# Designing a nanobody against a Prevotella leucine-rich repeat protein

The chemical problem at this site is a mixed surface. Strands bearing hydrophobic side chains and available backbone groups run beside loops rich in aspartate and asparagine. A binder has to cover the greasy parts while replacing the hydrogen bonds that polar groups lose when water is pushed out.

The target is a leucine-rich repeat protein from Prevotella sp., possibly a single domain of it, and the binder is a 124-residue nanobody. All structures and outcomes here are computed, and no statement about binding has been checked by experiment.

Target sequence: METIDNGAFACSRIEQINIPSHIKTIGLSAFRNTGLKSLVIEKSDDDSEKCMICRQAFKHCMQLKKVYLSKNVCLNDDTVFSDCPVLKTIEFDNPEVACK

Starting nanobody: QVQLQESGGGLEQAGDSLRLSCAASGLTLSDYDSGWFRQAPGKEREFVAYIAKSNGIEYYTNSVKGRFTISRDNAKNTVYLQMNSLKPEDTAVYYCARSSSSVSPNSASGIDYWGQGTQVTVSS

Backbone model:
């Protein structure tokens, strides 16, 4: 499985997820309005692999506080973490390859 | 005409603190993602921190999180980097940057305006 489909976990009660390095797409609103408290997107050993996080993927995650994004992550735009009121800071590794 | 002017660099000892400033002219910084990159001798320019325009979320590279804090003063059209607990590995030229793209502004290729750079040197 290389894609988490659009809306796949929307409104679920999950509190933590580690997204494996082989996931290449996190779809539109895939985790919108979830109970997530933490998010980890794991580092790929293959530096050429990319994980695109689509629009609003984590919108309205009211409890989301701890986020780690590996160097292979691309954010589609600034709506990925919109309306996350307790999210202040994100750890984001240096990219080795530009997303565009 | 857009200009980004860094200031505040210098020579420090390990464990010291330093605050960098980046004053912008010809643009309103709050309309853009903006932040800091650094380049050590013989290395490529690397991401340090940025602050997102729409929601103010602060992004940090792993090696500086917990030690560095980015902030923005919209009234002064200035972005700051507060650097605490400096390490010799932080020695670099620090560049202020403004992103033209909303996609992964932590990449140098997404930056359309750079400052001139300010040298930070940390001795052990």
């Amino acid at each position: 499985m290389e894609t988490i489909d659009n809306g796949a976990f929307a409104c679920s009660r999950i509190e933590q997820i580690n997204i494996p390095s082989h996931i290449k797409t996190i779809g539109l609103s895939a985790f919108r309005n979830t109970g997530l408290k933490s998010l980890v997107i794991e580092k790929s050993d293959d530096d050429s692999e990319k994980c695109m996080i689509c629009r609003q993927a984590f919108k309205h995650c009211m409890q989301l506080k701890k986020v780690y994004l590996s160097k292979n992550v691309c954010l589609n735009d600034d709506t990925v973490f919109s309306d996350c009121p307790v999210l202040k800071t994100i750890e984001f590794d240096n990219p080795e390859v530009a997303c565009k | 005409q857009v200009q980004l002017q860094e200031s505040g660099g210098g020579l420090e000892q390990a464990g010291d603190s330093l605050r960098l400033s980046c004053a912008a002219s010809g643009l309103t910084l709050s309309d853009y993602d903006s932040g800091w990159f650094r380049q050590a001798p013989g290395k490529e320019r690397e991401f340090v921190a940025y602050i997102a325009k729409s929601n103010g979320i602060e992004y940090y590279t792993n090696s500086v999180k917990g030690r560095f804090t980015i902030s923005r003063d919209n009234a002064k059209n200035t972005v700051y980097l507060q650097m605490n607990s400096l390490k010799p590995e932080d020695t670099a030229v620090y560049y202020c940057a403004r992103s033209s793209s909303s996609v992964s502004p932590n990449s140098a290729s997404g930056i359309d305006y750079w400052g001139q750079g300010t040298q930070v040197t940390v001795s052990s």

Numbering is sequential along each chain and follows no antibody scheme. In the starting model, the binder's CDR2 and adjoining framework pair with the target's backbone from Lys88 to Phe92, while CDR3 reaches target residues around Leu75 and the C-terminus. Each mutant is made from, and compared with, the best design so far, called the baseline. Substituted residues always belong to the binder.

## 1. Ser102 to Asn, Ser104 to Gly, Ser107 to Tyr

All three positions are in CDR3. Ser102 rests against the target's Asp77, Ser104 hydrogen bonds to the Leu75 backbone and touches Cys99, and Ser107 meets Ala98.

Predicted affinity increases, and this mutant becomes the baseline. Asn102 lies against target Asp78 and pairs with it backbone to backbone. Gly104 has no lasting contact, and Tyr107 only grazes Val97 and Cys99. Elsewhere, binder Pro105 gains contact with target Phe92, binder Phe47 shifts from Asn94 to Pro95, and binder Thr61 bonds to the Asn94 backbone, while binder Asn106 loses its bond to Asp93. The loop may be settling into a better fit, though no single substitution can be credited.

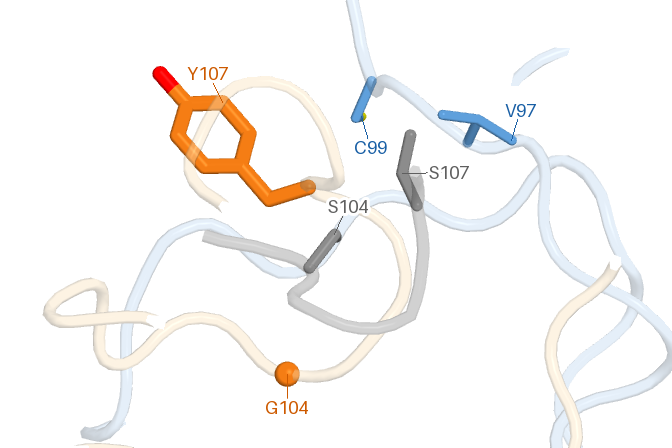
Ser107 to Tyr and Ser104 to Gly near Val97 and Cys99, with the old binder laid onto the new pose, old side chains gray, new ones orange and target residues blue. Only one of the repeated predictions is pictured each time, with dashes for its possible hydrogen bonds; the discussion ignores those that don't recur across predictions.

## 2. Tyr59 to His, Ser109 to Ala

Tyr59, in CDR2, sits against the target's Leu75, Ile90 and Phe92. Ser109, in CDR3, brushes Val97 and Ala98.

This is a much poorer predicted binder, with no reliable placement from which to read contacts. Histidine is smaller and more polar than tyrosine and probably covers that hydrophobic patch less well, although Ala109 may contribute.

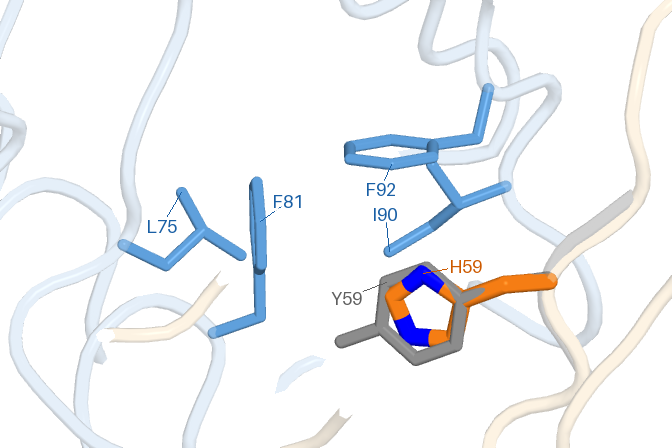
Tyr59 to His, with target Leu75, Phe81, Ile90 and Phe92.

## 3. Ser54 to Thr, Glu58 to Leu, Asn106 to Asp

In CDR2, Ser54 lightly touches target Asp78, and Glu58 pairs through its backbone with Lys88 and Ile90. In CDR3, Asn106 hydrogen bonds to the target's Val73 backbone and leans on Phe92.

Predicted affinity decreases sharply, and the complex is too uncertain to interpret. Asp106 is a plausible cause, since it replaces an amide that can donate hydrogen bonds with a charge beside a hydrophobic ring.

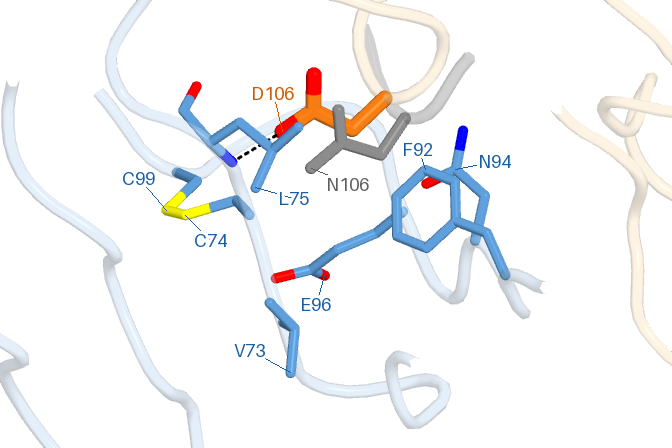
Asn106 to Asp, with target residues including Val73, Leu75, Phe92 and Glu96.

## 4. Ser54 to Gly, Tyr59 to Asn

Ser54 has only its marginal contact with target Asp78, while Tyr59 covers Leu75, Ile90 and Phe92.

The mutant is a far poorer predicted binder and has no dependable pose. A short polar amide at 59 would leave much of the patch uncovered, which seems a greater loss than the serine hydroxyl.

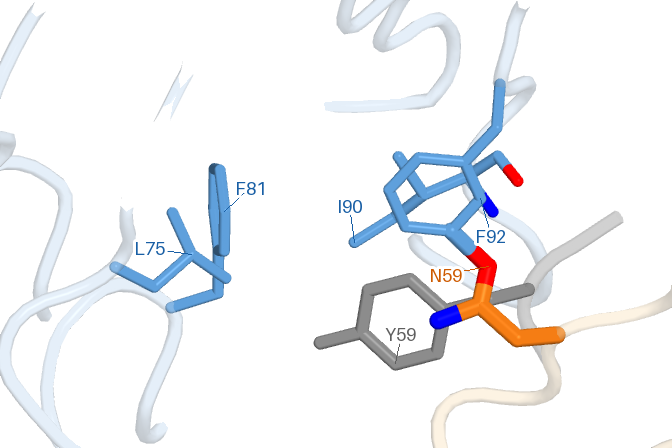
Tyr59 to Asn beside target Leu75, Phe81, Ile90 and Phe92.

## 5. Ser54 to Asn, Tyr59 to Arg, Asn102 to His

Ser54 and Asn102 both adjoin target Asp78, the latter with a backbone hydrogen bond. Tyr59 occupies the hydrophobic patch.

Predicted affinity decreases steeply, leaving no trustworthy arrangement of the chains. Arginine is long enough for the patch but would bring a charge among nonpolar side chains. The changes near Asp78 could add to the cost.

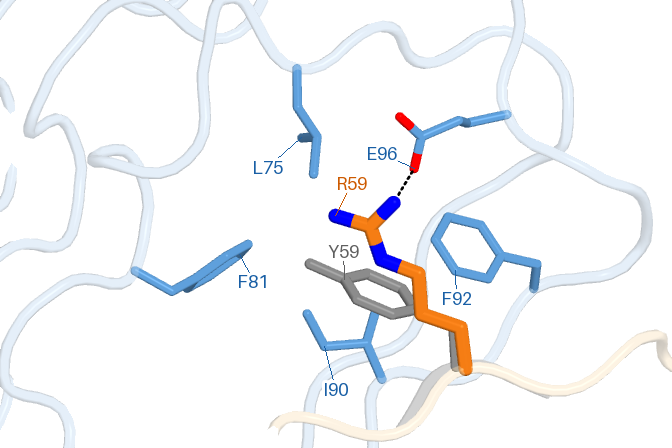
Tyr59 to Arg, with target Leu75, Phe81, Ile90, Phe92 and Glu96.

## 6. Asn55 to Ser, Gly56 to Trp, Tyr59 to Gly

Within CDR2, Asn55 skims target Asp78, Gly56 skims Lys88, and Tyr59 contacts Leu75, Ile90 and Phe92.

The result is a much poorer predicted binder whose position is unresolved. Glycine at 59 removes the side chain altogether, and tryptophan at 56 may strain a turn that benefits from glycine's flexibility.

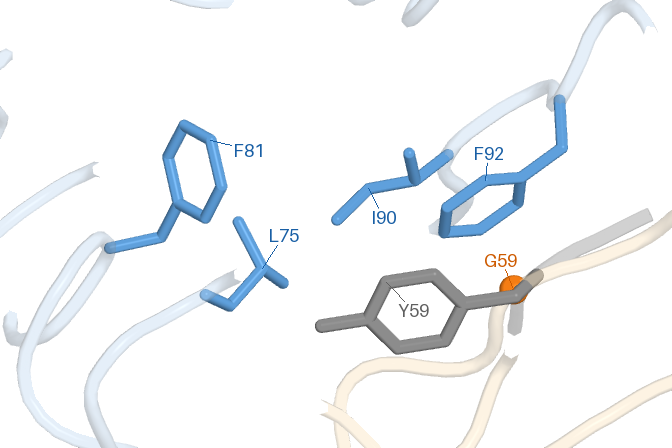
Tyr59 to Gly, facing target Leu75, Phe81, Ile90 and Phe92.

## 7. Tyr59 to Arg, Pro105 to Ile

Tyr59 and Pro105 both touch the target's Phe92, from CDR2 and CDR3 respectively.

There is a large decrease in predicted affinity, and no credible pose emerges. Arginine again replaces the ring at 59. Isoleucine keeps position 105 hydrophobic but lacks proline's backbone restraint, so both contacts with Phe92 may suffer.

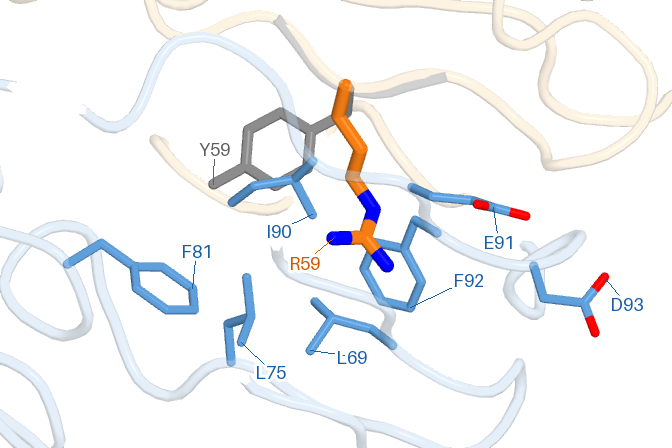
Tyr59 to Arg, laid onto the earlier design's pose, with target residues including Leu75, Ile90 and Phe92.

## 8. Ile57 to Val, Pro105 to Trp

Ile57, in CDR2, nestles against target Leu87 and Ile90. Pro105 meets Phe92.

This mutant is a far poorer predicted binder. Val57 keeps Ile90 but no longer reaches Leu87, and Trp105 lies on Leu75 instead of Phe92. Binder Tyr107 gains contacts with target Pro95 and Val97, but Asn102 lets go of Asp78 and Thr61 loses its bond to Asn94. The bulky indole probably displaces CDR3, while the shorter valine thins the CDR2 contact.

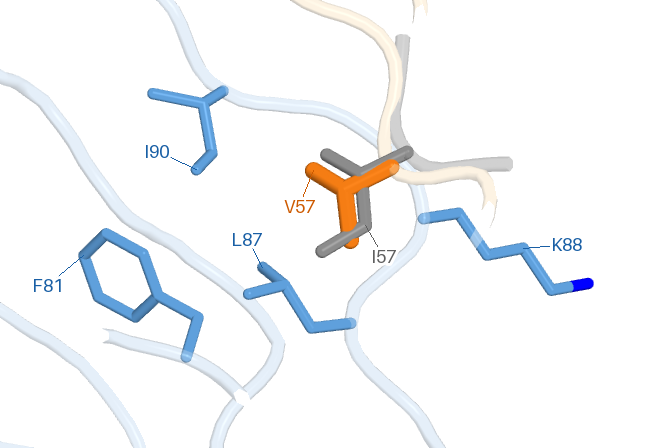
Ile57 to Val, with target Phe81, Leu87, Lys88 and Ile90.

## 9. Tyr59 to Asp, Asn106 to Asp, Tyr107 to Val

Tyr59 and Asn106 both contact target Phe92, and Asn106 also bonds to the Val73 backbone. Tyr107 makes glancing contact with Val97 and Cys99.

Predicted affinity decreases greatly, and the binding mode cannot be read. Placing carboxylates beside a hydrophobic patch, with acidic target residues nearby, is likely to be costly.

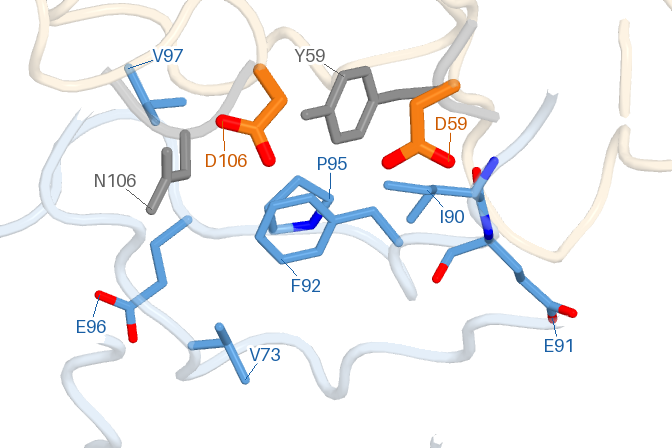
Asn106 to Asp and Tyr59 to Asp, laid onto the earlier design's pose, near target Val73, Ile90, Glu91, Phe92 and Glu96.

## 10. Gly56 to Leu, Asn102 to Thr

Gly56 just reaches target Lys88. Asn102 lies against Asp78 and pairs with its backbone.

The pair gives a much poorer predicted binder. Leu56 still only brushes Lys88, and Thr102 has no persistent contact. Binder Lys65 gains a salt bridge with target Glu91, but Asn106 loses Val73 and Phe92, and Thr61 loses Asn94. Branched threonine may favor a different CDR3 shape, though leucine could also be disturbing CDR2.

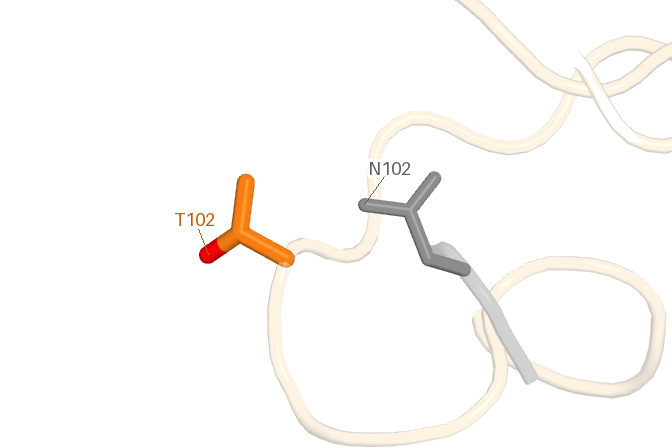
Asn102 to Thr, with the old binder laid onto the new pose and no target residue close enough to draw.

## 11. Glu58 to Tyr, Tyr59 to Arg

Glu58 pairs with the backbone of target Lys88 and Ile90, and neighboring Tyr59 covers the hydrophobic patch.

Predicted affinity again decreases heavily, with no convincing pose. Neighboring side chains on a strand point in opposite directions, so a tyrosine at 58 is unlikely to stand in for the one removed from 59.

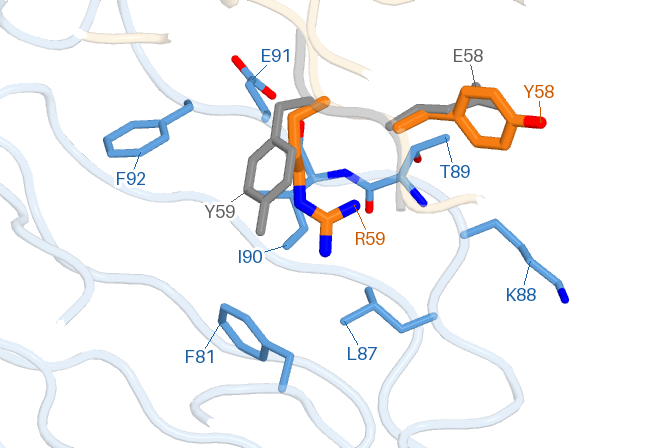
Tyr59 to Arg and Glu58 to Tyr, laid onto the earlier design's pose, with target Phe81 and Leu87 through Phe92.

## 12. Ala52 to Ser, Val103 to Gly

Ala52, in CDR2, has no consistent target contact. Val103, in CDR3, lightly touches target Leu75, Asn76 and Asp77.

This is a better predicted binder, and it takes over as the baseline. Ser52 makes no regular contact either, Gly103 grazes Leu75, Asp77 and Asp78, and binder Pro105 gains target Pro95. These small changes hardly explain the result, although glycine may let the loop settle more easily.

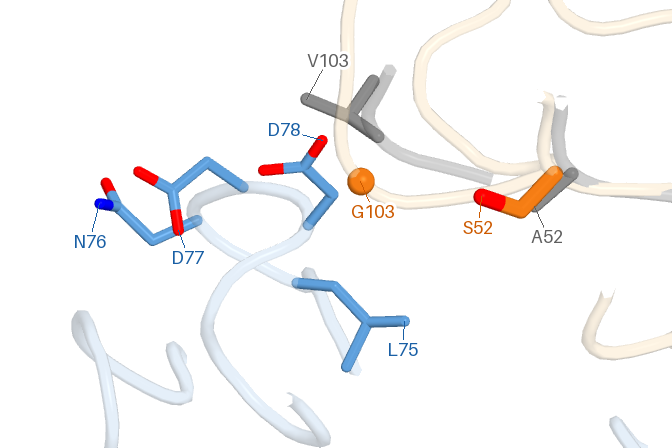
Val103 to Gly and Ala52 to Ser, with target Leu75, Asn76, Asp77 and Asp78.

## 13. Ser54 to Lys, Tyr59 to Asn, Asn102 to Leu

In this baseline, Ser54 hydrogen bonds to target Asp78, and Asn102 rests against the same residue. Tyr59 remains on Leu75, Ile90 and Phe92.

Predicted affinity decreases by a wide margin, and the nanobody is not reliably placed. Lysine could in principle pair with Asp78, but any such benefit seems outweighed by losing the ring at 59 and putting leucine beside a carboxylate.

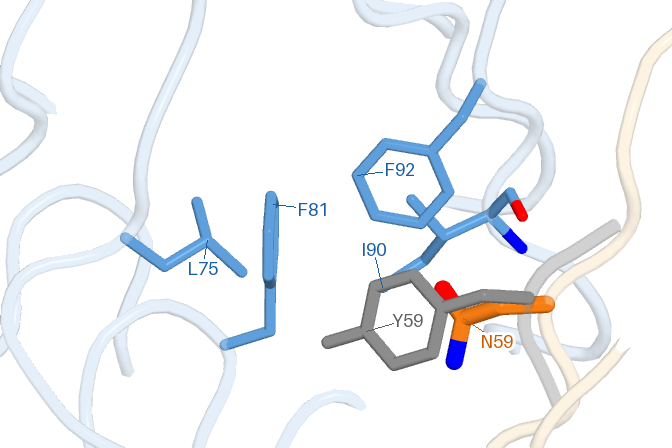
Tyr59 to Asn, with target Leu75, Phe81, Ile90 and Phe92.

## 14. Gly103 to Met, Asn106 to Leu

Gly103 skims target Leu75, Asp77 and Asp78. Asn106 bonds to the Val73 backbone and touches Phe92, Pro95 and Cys99.

The mutant is a far poorer predicted binder. Met103 lies against Asp78, and Leu106 retains only Phe92. Binder Pro105 loses target Phe92 and Pro95, and Ser54 no longer presses against Asp78. Leucine's side chain cannot hydrogen bond and methionine may crowd the loop, so either could loosen CDR3.

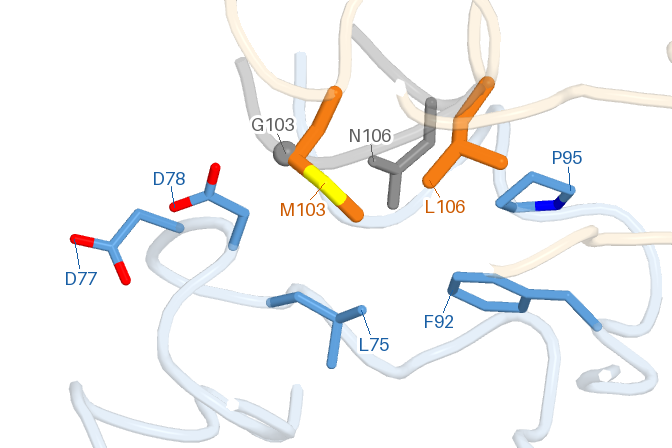
Asn106 to Leu and Gly103 to Met, with the old binder laid onto the new pose, near target Leu75, Asp77, Asp78, Phe92 and Pro95.

## 15. Asp33 to Ser, Ser109 to Gly

Neither Asp33, in CDR1, nor Ser109, in CDR3, has a stable contact with the target.

Predicted affinity increases, and both substitutions enter the baseline. Ser33 hydrogen bonds to target Asp78, as binder Ser52 now does too, while Gly109 stays out of contact. Framework residues Phe37 and Phe47 gain target Val97 and Phe92 respectively. Ser54 and Asn102 pack less closely against Asp78, and Pro105 leaves Pro95. Exchanging a negative charge near Asp78 for a hydroxyl plausibly turns repulsion into attraction, though Gly109 may share the credit.

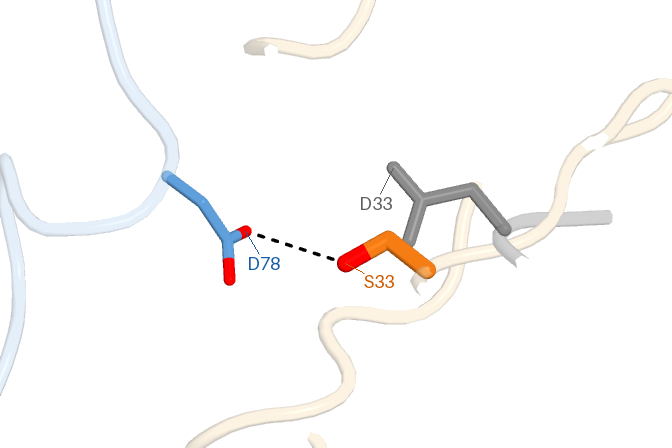
Asp33 to Ser beside target Asp78.

## 16. Pro105 to Arg, Ala108 to Val

Pro105 now touches target Leu75 and Phe92. Ala108, also in CDR3, fits against Ala98 and Lys100 and pairs with the Cys99 backbone.

This is a poorer predicted binder. Arg105 only brushes Leu75 and Asn76, and Val108 only Glu96. Binder Trp114 gains target Val97, but Ser33 and Asn102 lose their bonds to Asp78, and Phe47 loses Phe92. The larger side chains probably push CDR3 out of its close fit.

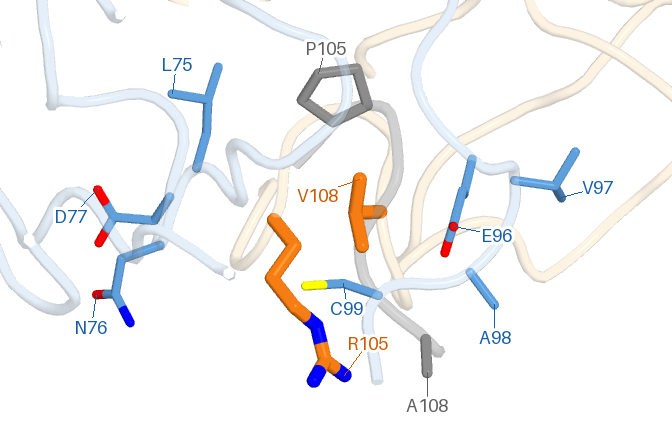
Ala108 to Val and Pro105 to Arg, with the old binder laid onto the new pose, near target Leu75 through Asp77 and Glu96 through Cys99.

## 17. Ile57 to Leu, Asn106 to Val, Tyr107 to Gly

Ile57 contacts target Leu87 and Ile90, and Tyr107 lies on Met52 and Asn76. Asn106 bonds to the backbone of Val73, Leu75 and Glu96, pairs through its own backbone with Ala98 and Cys99, and touches Phe92 and Pro95.

Predicted affinity decreases. Leu57 extends its contacts to Phe81 and Lys88, but Val106 keeps only the nonpolar contacts with Phe92 and Pro95, and Gly107 merely grazes Leu75, Ala98 and Cys99. Binder Ser54 gains a backbone bond to target Asp78, while Ser33 loses Asp78, Phe47 loses Phe92 and Asn62 loses Asp93. The missing amide and ring in CDR3 probably outweigh any gain at 57.

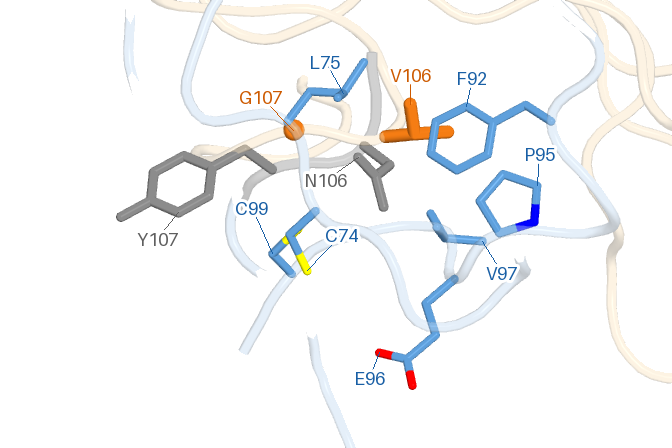
Asn106 to Val and Tyr107 to Gly, with target residues including Leu75, Phe92, Pro95 and Cys99.

## The final design and what the target favors

The best design is mutant 15, a far better predicted binder than the start, with a confidently modelled interface. It carries Ser33, Ser52, Asn102, Gly103, Gly104, Tyr107 and Gly109.

Final nanobody: QVQLQESGGGLEQAGDSLRLSCAASGLTLSDYSSGWFRQAPGKEREFVAYISKSNGIEYYTNSVKGRFTISRDNAKNTVYLQMNSLKPEDTAVYYCARSSSNGGPNYAGGIDYWGQGTQVTVSS

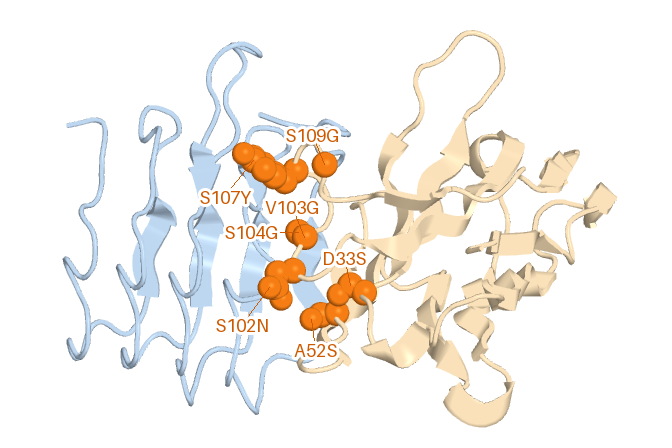
The whole final complex, with the target pale blue, the binder pale orange and side chains that differ from the start as orange spheres.

The predictions favor a hydrophobic center, with binder Tyr59 over target Leu75, Ile90 and Phe92, supported by Ile57, Phe47 and Pro105. Binder Glu58 and Tyr60 hold the adjoining target strand through backbone hydrogen bonds. Every mutant with a smaller or charged residue at 59 is a far poorer predicted binder, although each carries other substitutions and no other large hydrophobic residue is tested there.

Around target Asp78, the models favor small neutral hydrogen bond donors, namely serines at binder positions 33, 52 and 54, with Asn102 pairing through its backbone. In CDR3 they favor flexible glycines at 103 and 104, proline at 105, an amide at 106 to satisfy the target's backbone, tyrosine at 107 and a small residue at 108. Since the substitutions always come in groups, these preferences are inferences. They argue against charge at the hydrophobic patch, an acid facing Asp78, an acidic or purely nonpolar side chain at 106, and added bulk at 56, 103, 105 or 108.